# Side-chain changes in a minibinder against a TetR-type protein

This site on an HTH tetR-type domain-containing protein poses a mixed chemical problem. A binder must cover nonpolar helical surface while also accommodating nearby charges and a loop whose exposed backbone would otherwise hydrogen-bond to water. The starting design is a 73-residue minibinder. All structures and binding outcomes described here are computed predictions, not observations.

Target sequence: MSRIESAAATRRALLDDAAALLDAGGPDAVTLREVGARSGVSRGAPYRHFTNKESLLTAVAAEGWERIGDQMHTLRTDSAASPVDTLRAALLVLITVSREQPHLYRLMFSAPEGDPTAVVRAAQRGCDEFSAIVAVVVGEQRAQSCSAILLTGAHGAAGLETSGLLHTDKWHTTADELIDALIATVTADERA

Starting binder sequence: MSERAERIFERFLRRVAEARRQGRPFDHVAFAAGYSDDDLDRLESVLEEYFLFYIDFQKAKGGLLSLIRERRS

In silico complex, binder last:
Amino acid sequence: MSRIESAAATRRALLDDAAALLDAGGPDAVTLREVGARSGVSRGAPYRHFTNKESLLTAVAAEGWERIGDQMHTLRTDSAASPVDTLRAALLVLITVSREQPHLYRLMFSAPEGDPTAVVRAAQRGCDEFSAIVAVVVGEQRAQSCSAILLTGAHGAAGLETSGLLHTDKWHTTADELIDALIATVTADERA
Amino acid sequence: MSERAERIFERFLRRVAEARRQGRPFDHVAFAAGYSDDDLDRLESVLEEYFLFYIDFQKAKGGLLSLIRERRS
Repeated sequence: MSRIESAAATRRALLDDAAALLDAGGPDAVTLREVGARSGVSRGAPYRHFTNKESLLTAVAAEGWERIGDQMHTLRTDSAASPVDTLRAALLVLITVSREQPHLYRLMFSAPEGDPTAVVRAAQRGCDEFSAIVAVVVGEQRAQSCSAILLTGAHGAAGLETSGLLHTDKWHTTADELIDALIATVTADERA
Repeated sequence: MSERAERIFERFLRRVAEARRQGRPFDHVAFAAGYSDDDLDRLESVLEEYFLFYIDFQKAKGGLLSLIRERRS
């Protein structure tokens, strides 16, 4: 393994372990020292790859957006599912992150504290992939406005579900049911 | 989209983040002064392509776009 490949593998391992610490204990659990200990690398290695905690967490957020973008790309290029089923799956990508990695979800939607370039590029790619999925369902002319409605609703559903509000006596619903209702709303407008 | 305009866009993002960390508004006039009219025209296209959903970045984009467009009239 070359020194370049070894350094990239070390950086990836540090990011994976930072993500695991984040998932288990939130941002306060993530330190360069603890990530290094967990990864089994030399004591200096984390500090060679990341200037500080803020840079490490910003890189974790960028990886989160990259994974969403990859999932959106796979959904967009998969010809087996119907356009509406593909759109549903795309919205559920966000809900799944909110459910399985709530600390990562919150971090991804917070303004980056480190170098913002990777986060901004990754989030833009994800949004572009999602908008292309929406366009197949509602047409190019409506794609932008429907994307805004759908993402806003999905983000709100994720936040309310994570806060426990959807399961209360007041609403008795799930984020999945809200996603289905949102899709029905934008597809009903096609008749107009 | 040119690699040069993308690198200028990256510098823009970093300068906005830097201004935020310092508790200061982004100075789009000073930023633009460092680039030629040709570079600013190319940067305009990149800025228009990116939706910057983080509010500080979106505000900074708006100010910079307004300046770029105004200088052309």

The binder's first helix lies along target Asp115 to Arg121, and its loop at positions 50 to 54 reaches from target Gln124 to Met108. Each trial alters the template, meaning the best design so far. Residues belong to the binder unless labelled as the target's.

## 1. Y54W and R71L

Loop residue Tyr54 hydrogen-bonds to the backbone of target Met108 and rests against target Ser110, Ala111, Pro112 and Val119. Arg71, in helix 4, has no lasting target contact. Predicted affinity with Y54W and R71L is severely compromised. The variant cannot be placed reliably, and neither change can be blamed individually.

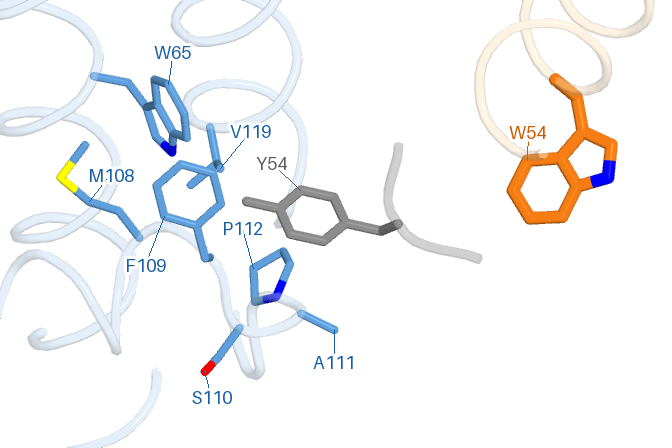
Y54W laid onto the earlier design's pose, with the old side chain gray, the new one orange, and target residues including Met108, Pro112 and Val119 blue. Only one of the repeated predictions is pictured each time, with dashes for its possible hydrogen bonds; the text follows the consensus of the predictions, so the two can differ.

## 2. E49S

Glu49, in helix 3, hydrogen-bonds through its backbone to target Gln124. With E49S, the design is predicted to bind more tightly, and it becomes the template. Ser49 keeps that bond, while Arg20 trades a hydrogen bond to the backbone of target Pro112 for a salt bridge with target Glu113. The benefit may therefore be indirect.

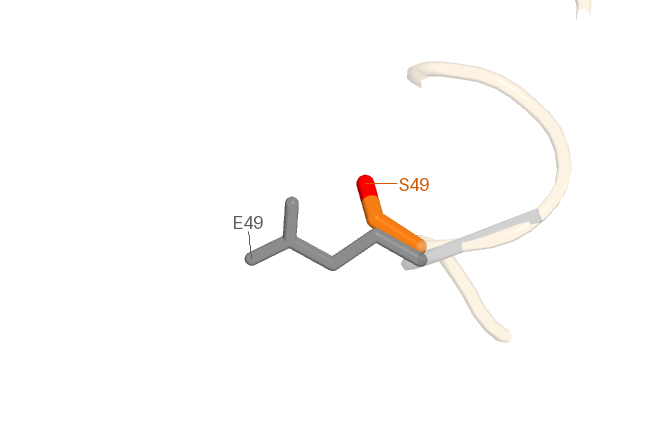
E49S, with no target residue near enough to be drawn.

## 3. E6N

Glu6, in helix 1, forms a salt bridge with target Arg121. The computed outcome for E6N is a wash, so the template stands. Asn6 makes no persistent target contact, suggesting that this bridge contributes little.

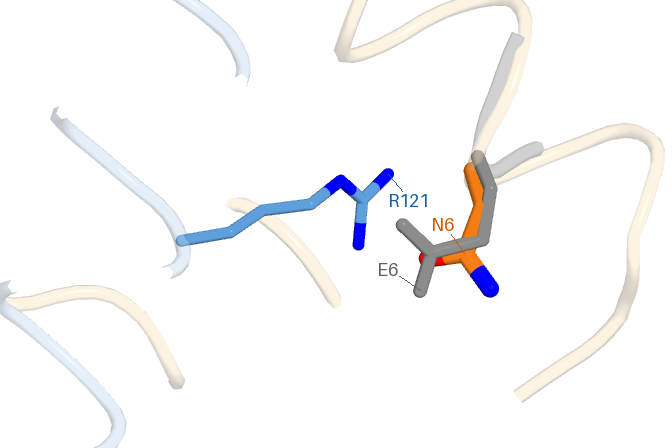
E6N beside target Arg121.

## 4. F51L

Loop residue Phe51 makes a backbone hydrogen bond to target Gln124. With F51L applied, binding is expected to be reduced. Leu51 retains the bond, although Arg20 loses its salt bridge with target Glu113. The local contacts do not explain the decline, but the ring may help position the loop.

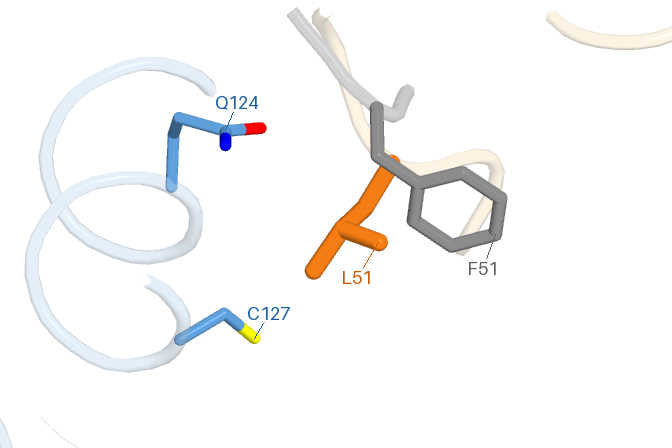
F51L with target Gln124 and Cys127.

## 5. L13A and F51W

Leu13, in helix 1, lies against target Thr117 and Val120, while the Phe51 backbone bonds to target Gln124. The modelled verdict on L13A with F51W is strongly detrimental. No dependable bound arrangement emerges. Alanine may leave a nonpolar gap, or tryptophan may crowd the loop, but the trial cannot separate these effects.

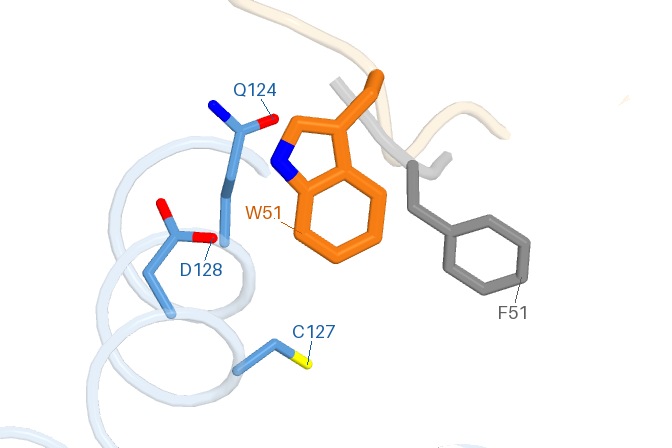
F51W with target Gln124, Cys127 and Asp128.

## 6. E6D

E6D shortens the acidic side chain that pairs with target Arg121. Against the template, it is predicted to leave binding about the same, and it is not kept. Asp6 only grazes the arginine, again suggesting that the bridge is dispensable.

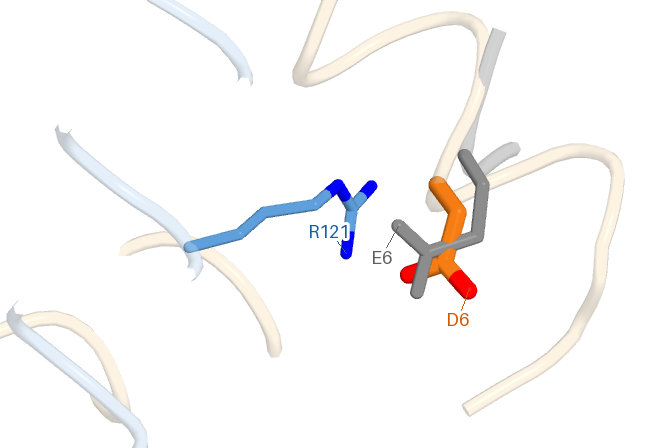
E6D beside target Arg121.

## 7. Y54M

Y54M replaces the ring that contacts target Phe109 through Pro112 and Val119 and bonds to the backbone of target Met108. Predicted affinity falls sharply, and the binder's placement becomes uncertain. Methionine is flexible and its side chain cannot donate a hydrogen bond, so nonpolar character alone appears insufficient here.

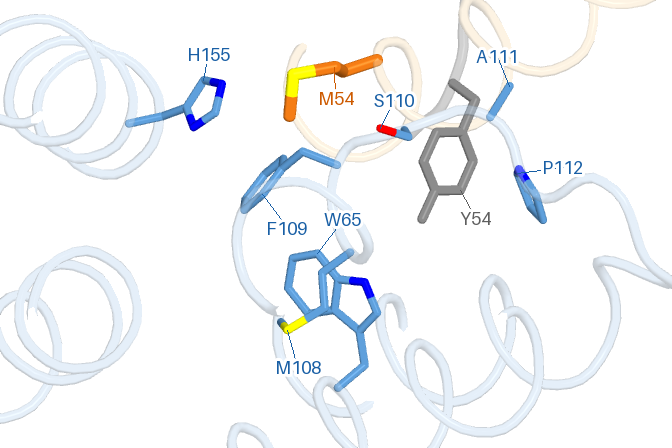
Y54M among target residues including Trp65, Met108, Phe109 and Pro112.

## 8. S49Q and F51L

Ser49 and Phe51 both hold target Gln124 through their backbones. Carrying S49Q and F51L, the design is predicted to bind far more loosely. It has no reliable docked position. F51L was already unfavorable alone, and Gln49 may further disturb the entry to the loop.

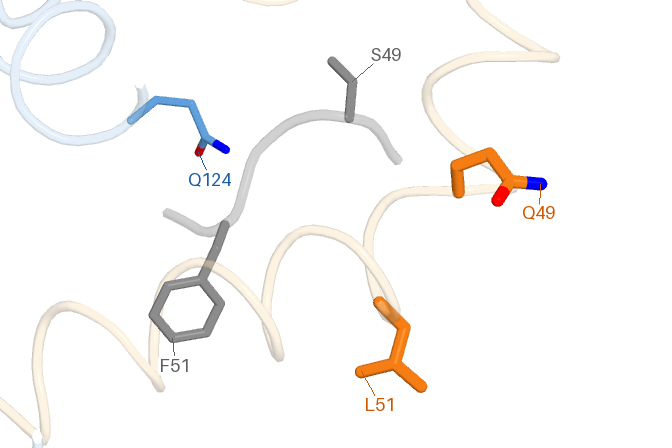
F51L and S49Q laid onto the earlier design's pose, with target Gln124.

## 9. L52F and Y54W

Loop residue Leu52 touches target Val120, and Tyr54 lies along target Met108 to Pro112 and Val119. The computed outcome for L52F with Y54W is a gain, and both enter the template.

Phe52 stays on target Val120. Trp54 preserves the tyrosine's contacts, adds a hydrogen bond to the backbone of target Ser110 and also reaches target Val120. The larger rings plausibly cover the surface more fully, though neither can take sole credit. Tryptophan can evidently fit, so the loss in trial 1 may reflect R71L or the absence of Phe52.

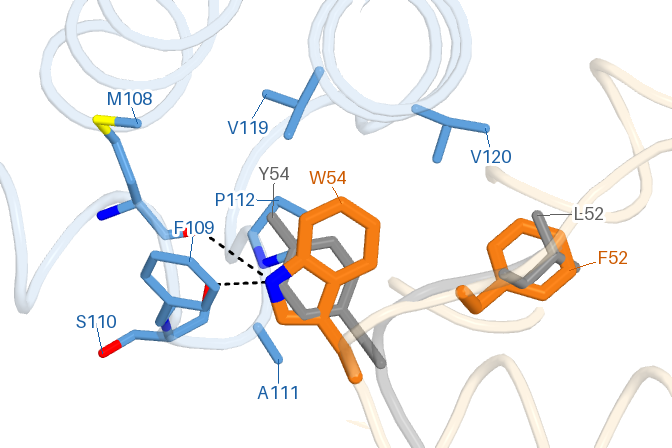
Y54W and L52F with target residues including Met108, Ser110 and Val120.

## 10. R20H

Arg20, in helix 1, touches target Ala111 and forms a salt bridge with target Glu113. With R20H applied, modelled binding is enhanced, and the change is carried forward. His20 rests against both residues without the salt bridge. A compact ring may suit this loop better than a long, flexible cation.

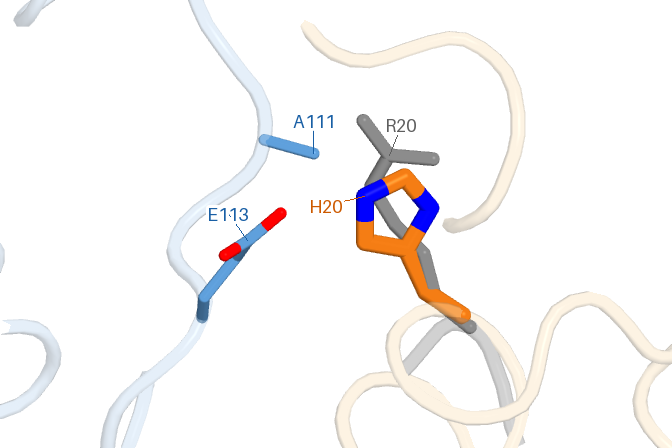
R20H with target Ala111 and Glu113.

## 11. E6W and Y50N

Glu6 pairs with target Arg121, and loop residue Tyr50 covers target Val120 and Gln124. The predicted verdict on E6W with Y50N is detrimental. Both new side chains only skim those partners, and Glu10 loses its packing against target Arg121. Since position 6 tolerated earlier changes, the missing tyrosine ring is the likelier cause, although Trp6 may contribute.

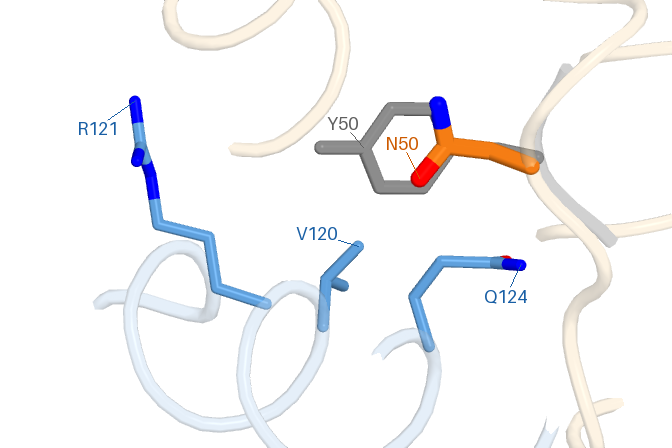
Y50N with target Val120, Arg121 and Gln124.

## 12. H20R and W54P

His20 contacts target Ala111 and Glu113, while Trp54 spans target Met108 to Pro112, Val119 and Val120. Against the template, H20R with W54P is predicted to give a far poorer binder.

Arg20 regains its salt bridge, but Pro54 touches only target Ala111. Arg21 also loses its hold on target Glu113, as does Phe57 on target Pro112. Proline supplies neither a broad ring face nor a hydrogen-bond donor, which probably compounds the cost of reverting His20.

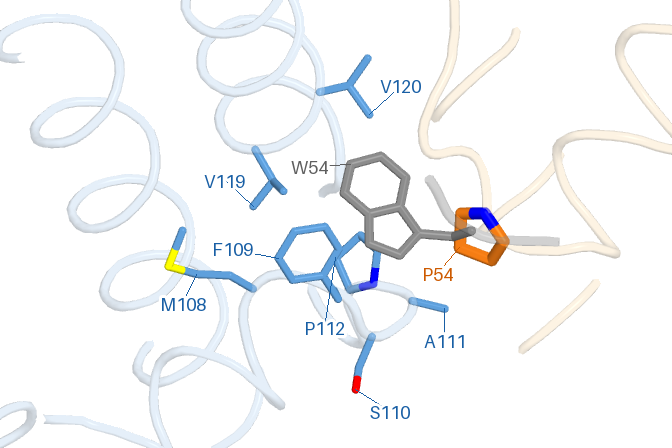
W54P with target residues including Met108, Ala111 and Val119.

## 13. F9Y

Phe9, in helix 1, sits against target Val120, and F9Y adds a hydroxyl to its ring. Predicted affinity is greatly compromised. Tyr9 scarcely reaches the valine, and Glu10 no longer packs against target Arg121. The hydroxyl may be costly to bury in this nonpolar patch, displacing the ring.

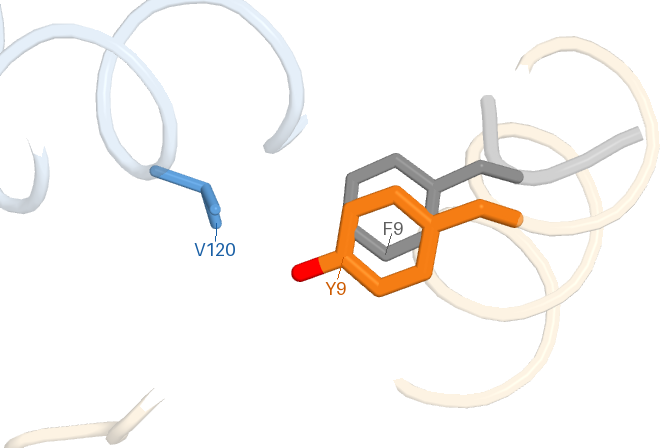
F9Y beside target Val120.

## 14. W54E

W54E replaces the indole that hydrogen-bonds to the target loop and extends over target Val119 and Val120. The variant is predicted to bind much more loosely. Glu54 loses the hydrogen bonds and touches only target Ser110 and Ala111, while Phe53 leaves target Ala123. A carboxylate probably fits poorly because it is expensive to dehydrate and cannot donate to backbone carbonyls.

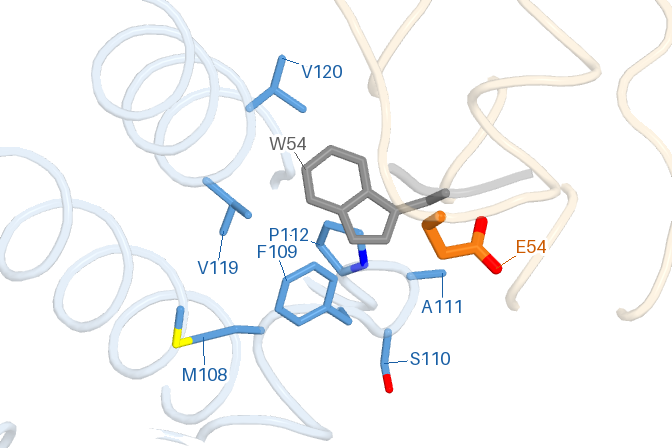
W54E with target residues including Met108, Ser110 and Ala111.

## 15. E6Q and R14A

In helix 1, Glu6 forms a salt bridge with target Arg121, and Arg14 with target Asp115. The computed outcome for E6Q with R14A is a loss. Both bridges disappear, leaving Gln6 brushing target Arg121 and Ala14 brushing target Pro116. Given the tolerance at position 6, removing Arg14 probably matters more, though it is not tested alone.

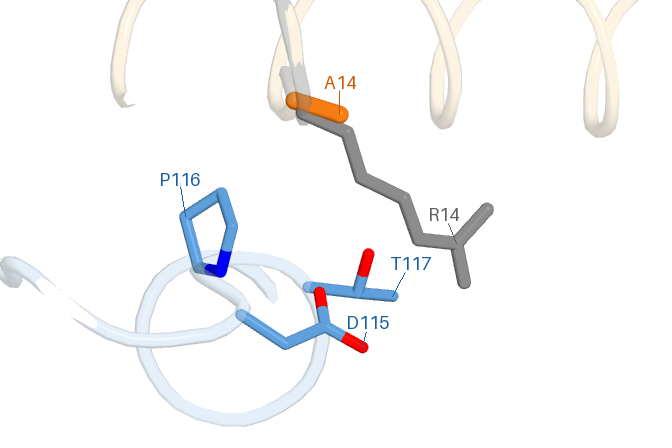
R14A with target Asp115, Pro116 and Thr117.

## 16. F53P and D56E

Loop residue Phe53 contacts target Trp65, Phe109, Ala123 and Cys127, whereas Asp56, in helix 4, has no stable target partner. With F53P and D56E applied, binding is expected to be enhanced, and both join the template.

Pro53 keeps those contacts except target Cys127, and Glu56 and Phe57 now reach target Ala111. Proline may stiffen the loop, and the longer glutamate may extend the interface, but their contributions are not separated.

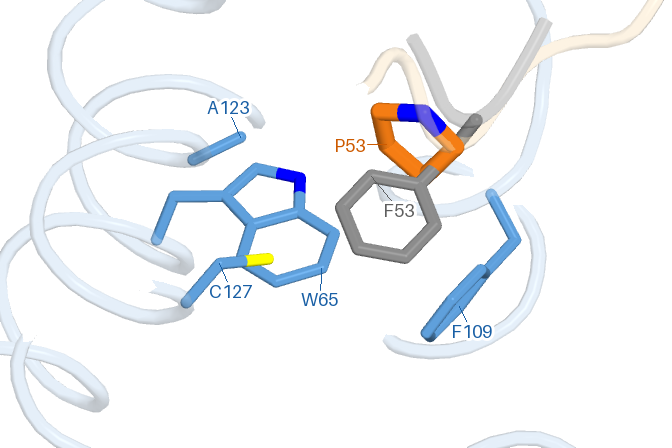
F53P with target Trp65, Phe109, Ala123 and Cys127.

## 17. R21K and Y50N

Arg21, in helix 1, hydrogen-bonds to the backbone of target Glu113, and Tyr50 covers target Val120 and Gln124. The modelled verdict on R21K with Y50N is detrimental. Lys21 touches target Glu54 and Glu113 without that bond, Asn50 makes only glancing contact, and Glu6 loses its salt bridge. The parallel with trial 11 suggests that the Tyr50 ring matters, without isolating it.

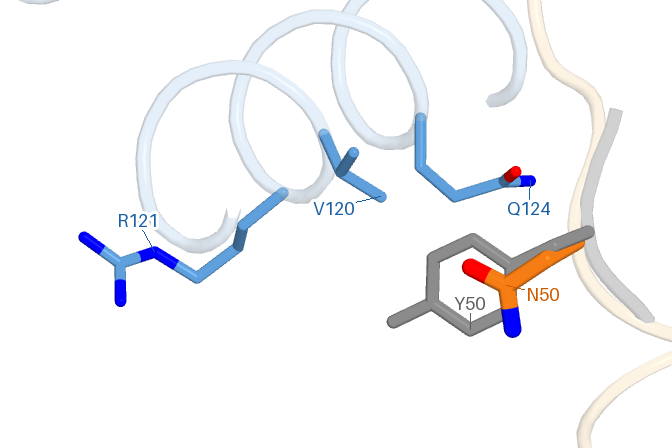
Y50N near target Val120, Arg121 and Gln124.

## 18. S45A and V46I

Ser45 and Val46, in helix 3, make no sustained contact with the target. S45A with V46I is predicted to leave binding essentially unchanged, so the template is retained. The new side chains do not engage the target either, which likely explains the indifference.

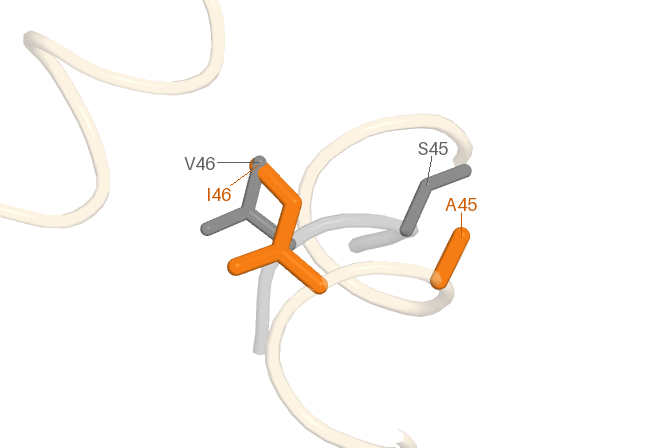
S45A and V46I, with no target residue near enough to be drawn.

## What the target wants from a binder

The best design carries E49S, L52F, Y54W, R20H, F53P and D56E. It is predicted to bind far better than the starting design, and its interface is modelled with confidence.

Final binder sequence: MSERAERIFERFLRRVAEAHRQGRPFDHVAFAAGYSDDDLDRLESVLESYFFPWIEFQKAKGGLLSLIRERRS

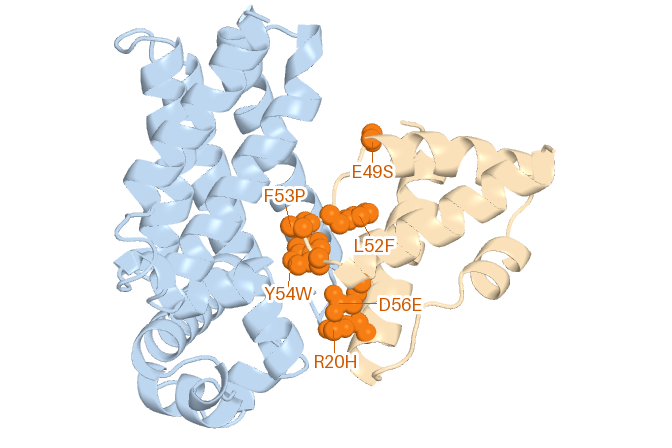
The final complex, with the target pale blue, the binder pale orange and side chains that differ from the start as orange spheres.

The predictions favor an aromatic hydrogen-bond donor at position 54, facing the target backbone around Met108 and Ser110, with tryptophan alongside Phe52 doing best. They also favor nonpolar cover of target Val120 by Phe9, Leu13, Tyr50 and Phe52. Ser49 and Phe51 are preferred where the binder's backbone meets target Gln124, and Pro53, introduced with Glu56, suits the patch at target Trp65 and Phe109. Among the polar contacts, His20 is favored beside target Glu113, and Arg14 and Arg21 appear worth keeping.

Position 6 tolerates asparagine or aspartate, and positions 45 and 46 accept conservative changes. The predictions argue against a hydroxyl on Phe9, leucine at position 51, a nonaromatic residue at 54 and, less certainly, smaller side chains at 13, 14 and 50.